Q: A methionine on a loop of the target touches both a phenylalanine and an isoleucine of an 81-residue minibinder. The target is a thiol-disulfide isomerase/thioredoxin from Flavobacteriaceae.

Target sequence: MNTIIKAALENSMSYESYRTLMTHLAEHGETTGDEKSDTRINFTKLNNRRMKRWDKTLKVSEKAKKRLMTFETDVTWLVITESWCGDAAHVMPALNKIAEMNPKITMHIVIRDNNKELINMFLTDGNQAVPKLIMIDDESGTVLDTYGPRPSEATGYVNRFKAANGALTPQFKEDLQHWYNNDRGMTIVEDITEMLCRFQPSFCQ

Starting binder: MSLEELRRDVRSTLEVLVSILAGAGKLKKDGREFKKAVENGRAEEFLEEFLARNNPNTFIGKFAQLTKERLRALKREEARQ

Predicted complex (target, then binder):
């Protein structure tokens, strides 16, 4: 196993621990990351409410649940995040619901700005974008795949907007949140299903 | 900040650190020991030892330092009675 990945895992949080941290940060007007701006503090508060809602309401269909139980490889999901990241507030609860369906999938969470060497190994189009999932084979310690920062349909949506408009606007960022609310994690479940399918052909079948 | 607000802040911070250590795998024993130290009024002493033997630049190390600082602030405020 790569030494940077190993060190991150040794100092990681469970999803439950991360949710406890998020609640504390929101209640105390705090945030993760190097920048302690009011903007990030306010997003942390909003994201805590979003994650609390998804923890209660996000559902994996019975069909998807049964399929996820057939995945046979012991894997670690190392997720790089920040409390202020709007995409993470939707993506991480969905990832947790999927991991809960199969005990062979173990989720570990780390903070980007406390793991700068790690995020630099897993850039997205040259950027330190979060959330970033790194799927690791527990037996070999090798990286099997990565996922993120956004679900496939959200990525397409962002890319089409950028192509038409040059940059994201405040209005588009709000529209993206509405997209997540309407999607309810469905694209994330499908994306992860496809990722697992690539490693275990019987999972697809 | 009022003394009661400081007590609430310290309690919340301690609970977060107990939870983080319990979920950290290799630090799970430290989490159990810290919980006992909190219950026995020895949380600051535990954190001094913990920080001396663990990497202080990790998220967990930085949160432990914050927790220690808040504990010390509370002790100073209580001593002013």
């Amino acid at each position: 196993m790569n030494t940077i990945i190993k060190a991150a895992l040794e100092n990681s949080m469970s999803y439950e621990s991360y949710r406890t941290l998020m609640t504390h940060l929101a209640e105390h007007g705090e945030t993760t990351g190097d920048e302690k701006s009011d903007t990030r503090i306010n997003f942390t508060k909003l994201n805590n409410r979003r994650m609390k809602r998804w923890d209660k309401t996000l559902k994996v269909s019975e069909k998807a649940k049964k399929r996820l139980m057939t995945f046979e490889t012991d894997v670690t999901w190392l997720v790089i995040t920040e409390s202020w990241c709007g995409d993470a507030a939707h993506v991480m609860p969905a990832l947790n619901k999927i991991a809960e369906m199969n005990p062979k999938i173990t989720m570990h969470i780390v903070i980007r700005d406390n793991n700068k060497e790690l995020i630099n190994m897993f850039l997205t189009d040259g950027n330190q974008a979060v959330p970033k999932l790194i799927m690791i084979d527990d037996e070999s310690g090798t990286v099997l795949d990565t996922y993120g920062p956004r679900p496939s349909e959200a990525t397409g949506y962002v890319n089409r907007f950028k192509a038409a408009n040059g940059a994201l606007t405040p209005q588009f960022k709000e529209d993206l949140q509405h997209w997540y609310n309407n999607d309810r994690g469905m694209t994330i479940v499908e994306d992860i299903t496809e990722m697992l399918c690539r490693f275990q052909p019987s999972f697809c079948q | 900040m009022s003394l009661e607000e400081l007590r609430r802040d310290v309690r919340s911070t301690l609970e977060v650190l107990v939870s983080i250590l319990a979920g950290a795998g290799k630090l799970k024993k430290d989490g159990r020991e810290f919980k006992k130290a909190v219950e026995n009024g020895r949380a600051e002493e535990f954190l001094e030892e913990f920080l001396a033997r663990n990497n202080p630049n990790t998220f967990i190390g930085k949160f432990a330092q914050l927790t220690k600082e808040r504990l010390r602030a509370l002790k100073r405020e209580e001593a002013r009675q």

What surrounds that methionine?

A: It is the target's Met13, with Asn11 on the same loop and Leu21, His24 and His28 on the following helix. The binder meets them with its first and fourth helices and nearby loops. All structures and outcomes here are computed, with no experiment behind them.

Q: Call the best design so far the template. The binder's Phe59, in helix 4, rests against the target's Met13, Leu21, Ile111 and Asn114. True or false: F59M would boost affinity.

A: False; predicted affinity drops steeply, and no reliable bound arrangement emerges. A flexible methionine probably cannot replace the broad, flat ring on this largely hydrophobic patch.

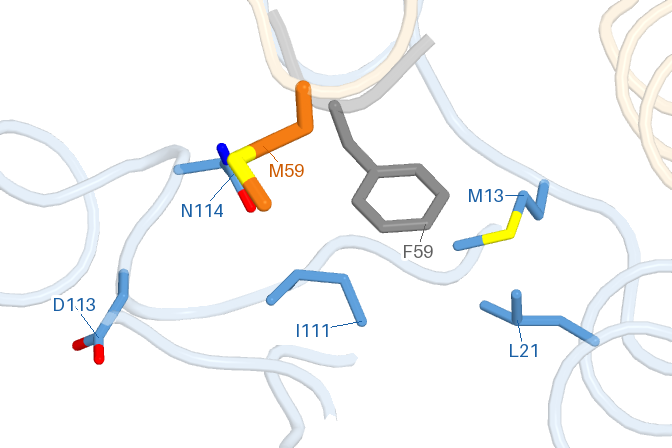
F59M laid onto the earlier design's pose, with the old side chain gray, the new one orange, and target Met13, Leu21, Ile111, Asp113 and Asn114 blue. Here and below, any dashes link polar atoms that lie close in one sampled model; the discussion ignores those that don't recur across predictions.

Q: Leu27, in a binder loop, just grazes the target's Glu10 and Asn11. Could L27H strengthen binding?

A: Yes, the predicted gain is large, and this variant becomes the template. His27 hydrogen-bonds to the target's Asn11, which suggests that a polar side chain suits these polar neighbours better than leucine.

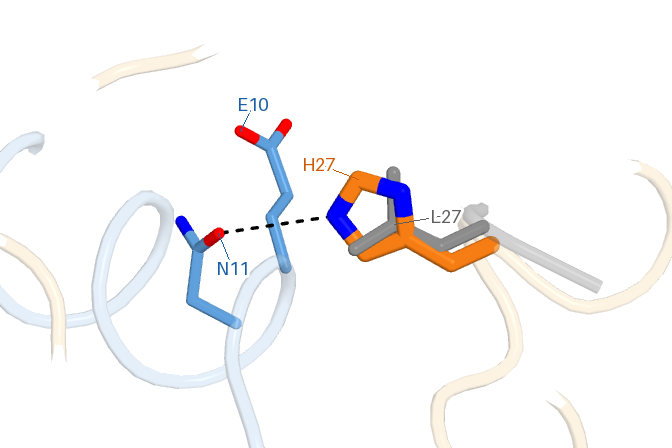
L27H beside target Glu10 and Asn11.

Q: The binder's Arg70, in helix 4, forms a salt bridge with the target's Glu30. True or false: the R70Y variant would outperform the template.

A: False, it is predicted to underperform badly, and it cannot be placed on the target with confidence. Tyrosine has no positive charge to pair with the glutamate, which likely explains the loss.

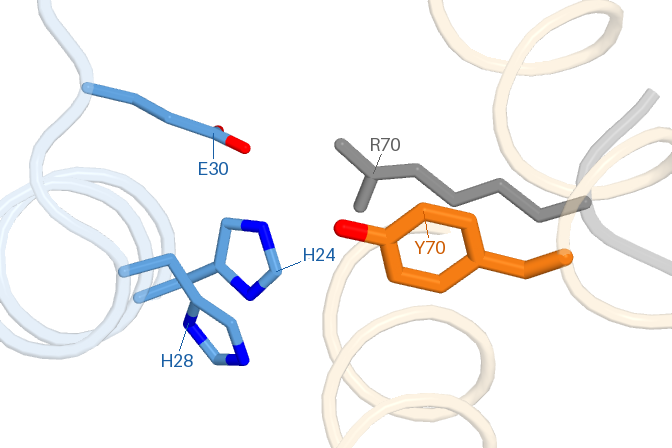
R70Y with target His24, His28 and Glu30.

Q: Gly25, in a binder loop, makes no lasting contact with the target. True or false: G25I would cost some binding.

A: False; it gains predicted binding and is carried forward. Ile25 lies against the target's Leu9 and His108. Two hydrogen bonds disappear, one from binder His27 to target Asn11 and one between the backbones of binder Gly23 and target Ser14, but the new packing apparently outweighs them.

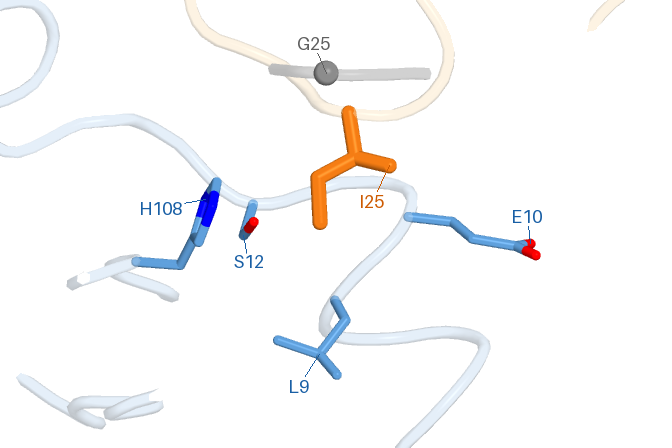
G25I with target Leu9, Glu10, Ser12 and His108.

Q: The binder's Asp9, in helix 1, leans on the target's His28 and hydrogen-bonds to it, close to the like charge of the target's Glu30. True or false: D9L would raise affinity.

A: False; computed affinity falls sharply. The binder sits differently, and its Leu9 only brushes the target's Thr20. The bond to the histidine seems to matter more than any relief from charge repulsion.

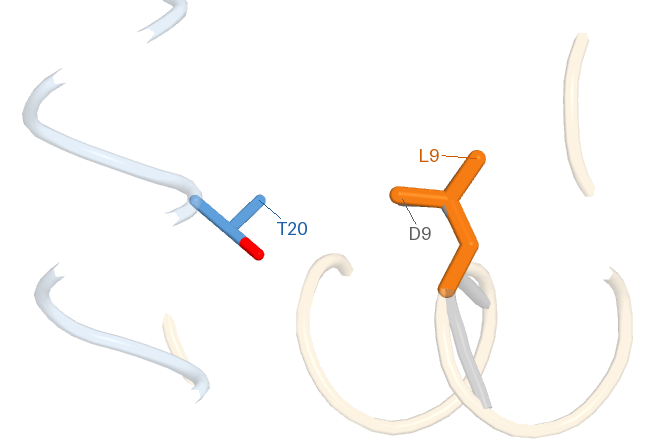
D9L near target Thr20, with the old binder laid onto the new pose.

Q: Ala24, in a binder loop, lightly touches the target's Ser12. Could A24G improve binding?

A: Yes, predicted binding improves, and the change joins the template. Gly24 is still only in faint contact with that serine. Elsewhere, binder Thr58 gains a hydrogen bond to target Asn11, and binder Val16 takes over from Ser19 in packing against target Thr20. Glycine's backbone freedom may let the loop settle, though the local contacts do not show why.

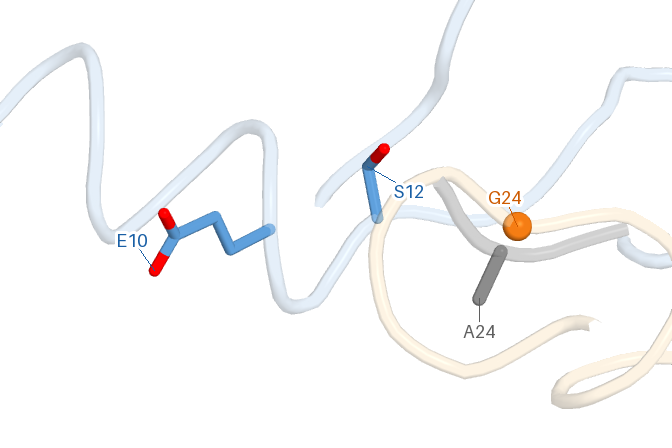
A24G beside target Glu10 and Ser12.

Q: The binder's Lys68, in helix 4, has no consistent partner on the target. True or false: the K68Y variant would beat the template.

A: False, the two tie in the predictions, so lysine stays. Tyrosine finds no partner either, presumably because the position lies outside the interface.

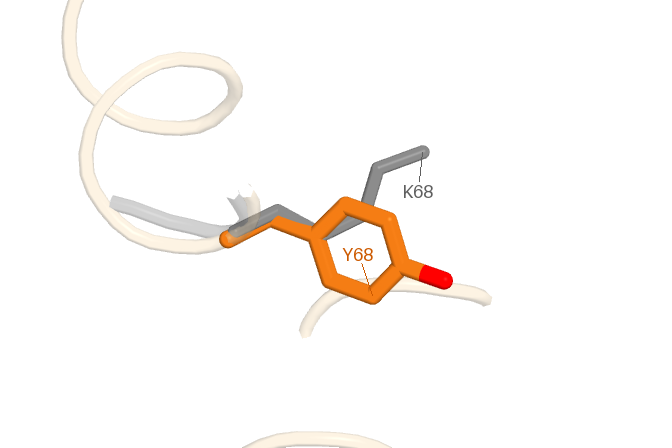
K68Y, with no target residue close enough to be drawn.

Q: The binder's Ile25 sits against the target's Leu9 and His108. True or false: I25V would give up some binding.

A: False; predicted binding is retained, and the template keeps isoleucine. Valine reaches the same target residues plus Glu10. Both side chains are hydrophobic and branch next to the backbone, which may be what this spot needs.

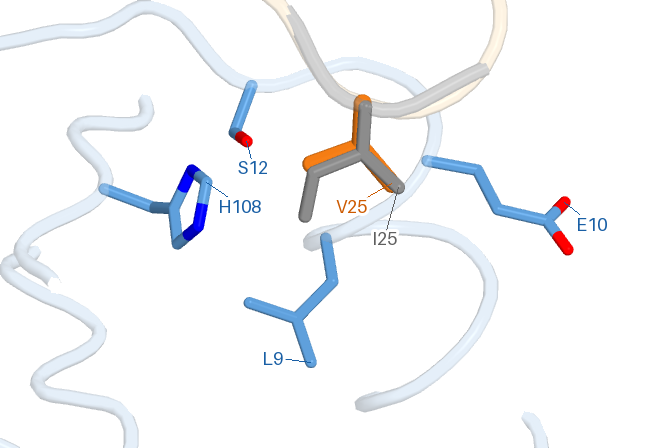
I25V with target Leu9, Glu10, Ser12 and His108.

Q: The binder's Lys62, in helix 4, skims the target's Asn114. True or false: K62E would boost affinity.

A: False; modelled affinity stays level, and the change is not kept. Glu62 hydrogen-bonds to that asparagine, while binder Thr58 loses its bond to target Asn11. The gain and the loss may cancel.

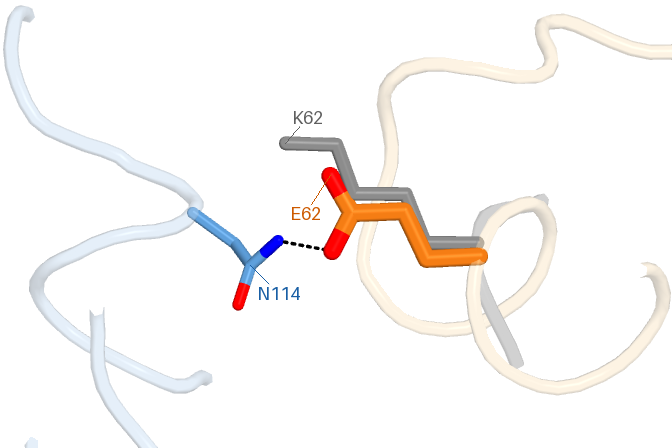
K62E beside target Asn114.

Q: Back at the binder's Ile25, which touches the target's Leu9 and His108, could I25H tighten binding?

A: No, it is expected to reduce binding. Histidine still contacts both target residues and adds Glu10, so contact alone is not enough. A flat, polar ring probably fits here less well than a branched hydrocarbon.

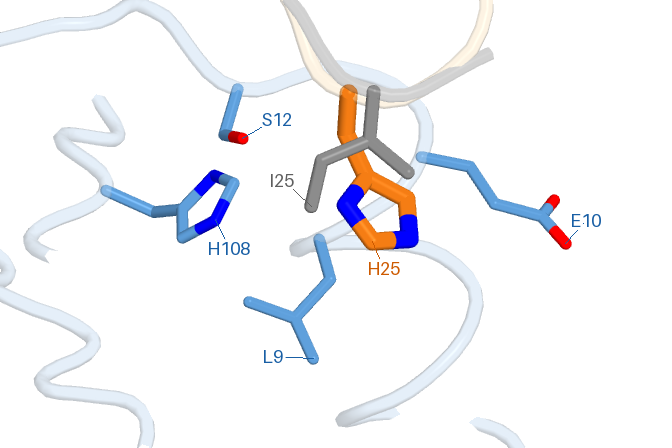
I25H with target Leu9, Glu10, Ser12 and His108.

Q: The binder's Phe59 spans the target's Met13, Leu21, Ile111 and Asn114. True or false: the F59H variant would outperform the template.

A: False, it is predicted to fall far behind. His59 keeps the target's Met13 and Asn114, even hydrogen-bonding to the latter, but loses Leu21 and Ile111. Binder Phe63 also comes away from target Leu21. The polar bond seems a poor trade for that hydrophobic packing.

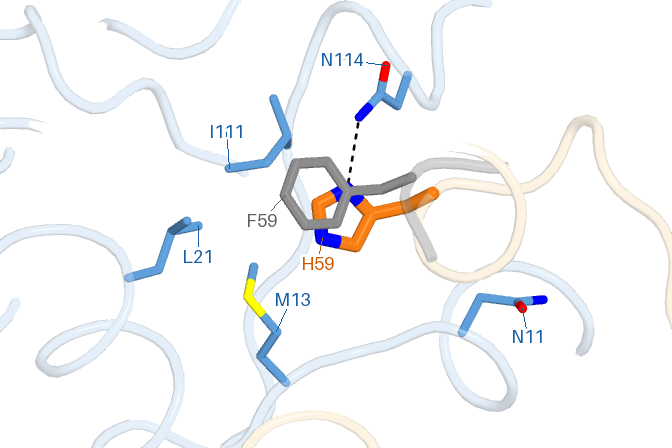
F59H with target Asn11, Met13, Leu21, Ile111 and Asn114.

Q: Take the same phenylalanine on the patch around the target's Met13. True or false: F59W would cost some binding.

A: True, predicted binding is lost, though less than with histidine. Trp59 touches the target's Asn11, Met13 and Asn114 and hydrogen-bonds to the Asn11 backbone. It misses target Leu21 and Ile111, and binder Phe63 again loses Leu21. The larger ring likely cannot sit where phenylalanine does.

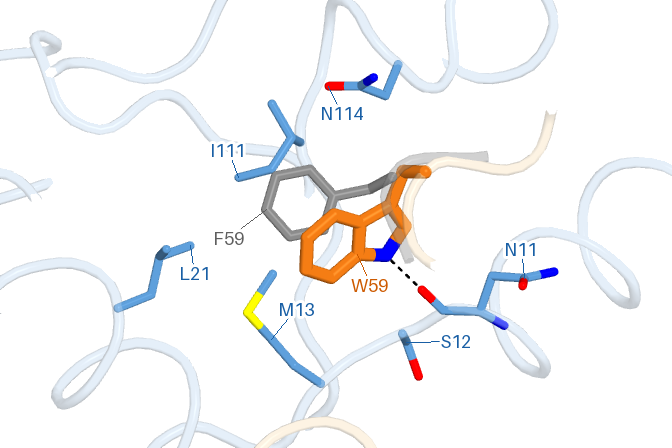
F59W with target Asn11, Ser12, Met13, Leu21, Ile111 and Asn114.

Q: The binder's Ser19, in helix 1, has both backbone and side-chain hydrogen bonding with the target's Ser17. True or false: S19Q would increase affinity.

A: False; predicted affinity goes down. Gln19 keeps the backbone bond, but its side chain now bonds to and lies against the target's Thr20. Binder Thr58 loses its bond to target Asn11. Glutamine may be too long for the close pairing that serine makes.

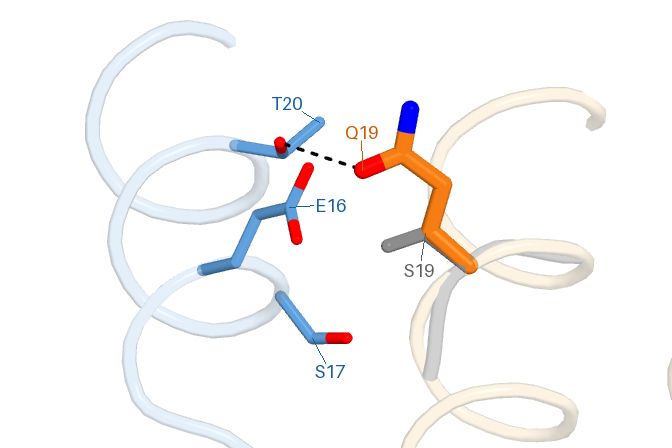
S19Q with target Glu16, Ser17 and Thr20.

Q: The binder's Thr13, in helix 1, only just reaches the target's His24. Could T13S boost binding?

A: No, binding is expected to stay level, and threonine remains. Serine's contact is just as marginal, so the missing methyl group probably matters little. Binder Phe63 gains contact with target His24, while the hydrogen bond from binder Thr58 to target Asn11 goes.

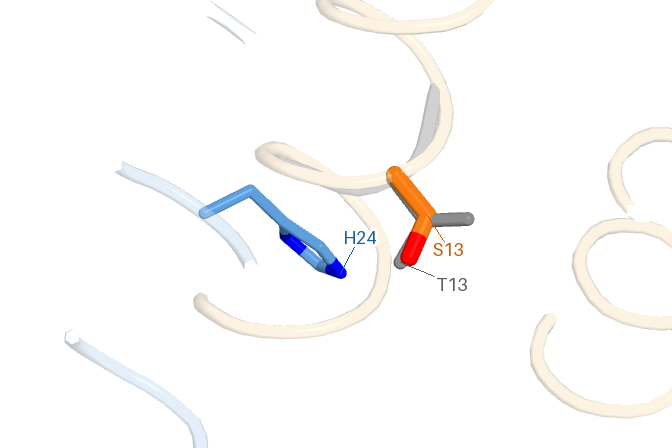
T13S beside target His24.

Q: The binder's Ile20, in helix 1, presses on the target's Met13. True or false: the I20F variant would bind better than the template.

A: False, it is predicted to do far worse. Phe20 spreads over the target's Asn11, Ser12 and Met13, and binder Thr13 and Ser19 gain packing with target His24 and Thr20, respectively. However, binder Phe59 loses target Met13, and target Asn11 loses both its bond to Thr58 and its contact with Ile60. The ring appears to crowd out its own neighbours.

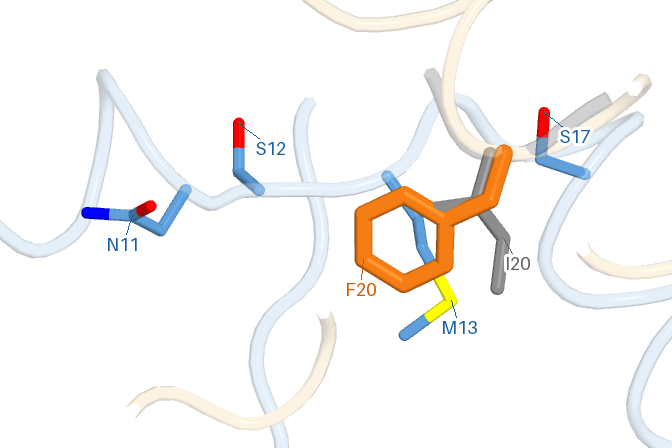
I20F with target Asn11, Ser12, Met13 and Ser17.

Q: The binder's Ile25 still rests on the target's Leu9 and His108. True or false: I25M would cost some binding.

A: True, the predicted loss is large. Met25 holds no stable contact with the target, and binder Phe63 loses target Leu21. Methionine is hydrophobic too, so its long, unbranched shape is the likely problem.

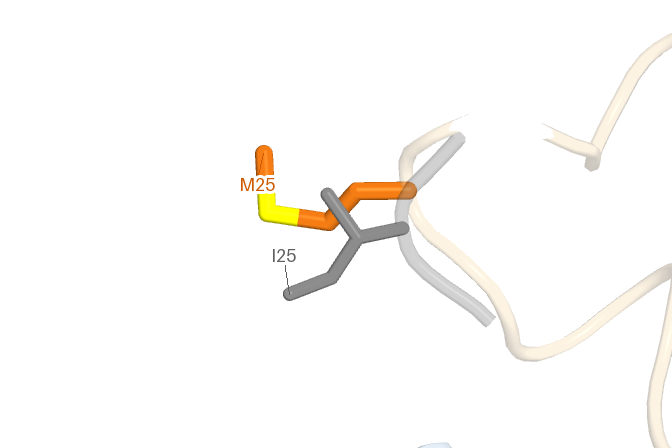
I25M, with the old binder laid onto the new pose and no target residue close enough to be drawn.

Q: Which design ranks best overall?

A: The variant carrying L27H, G25I and A24G, which has a confidently modelled interface and is predicted to bind far better than the start.

Its sequence: MSLEELRRDVRSTLEVLVSILAGGIKHKKDGREFKKAVENGRAEEFLEEFLARNNPNTFIGKFAQLTKERLRALKREEARQ

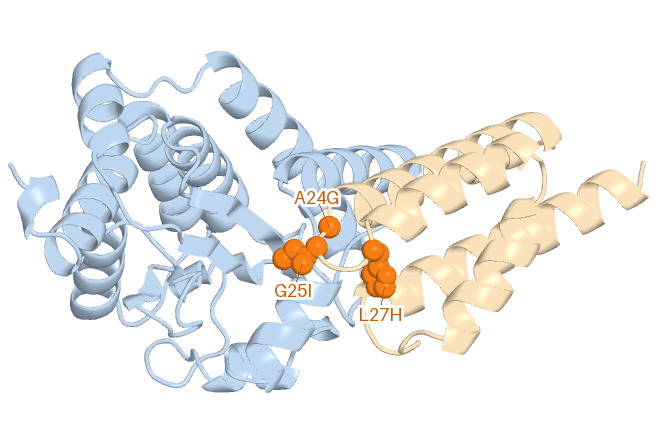
The whole final complex, with the target pale blue, the binder pale orange and the side chains that differ from the start as orange spheres.

Q: What does this target want from a binder?

A: The predictions favor phenylalanine at binder position 59, covering the target's Met13, Leu21 and Ile111, with isoleucine at binder position 20 leaving it room. Around that core they favor matched polar pairs: binder Asp9 with target His28, binder Arg70 with target Glu30, and binder Ser19 with target Ser17.

In the binder's loop, they favor glycine at 24 and isoleucine or valine at 25, against the target's Leu9 and His108. Histidine is preferred to leucine at 27, although its hydrogen bond does not persist in the best design. The changes tried at binder positions 13, 62 and 68 make little difference.

The predictions argue against removing those polar partners, putting a bulky ring at 20, or using a polar ring or a flexible chain at 25 or 59. At 59, even a new hydrogen bond is not expected to repay the loss of well-fitted hydrophobic packing.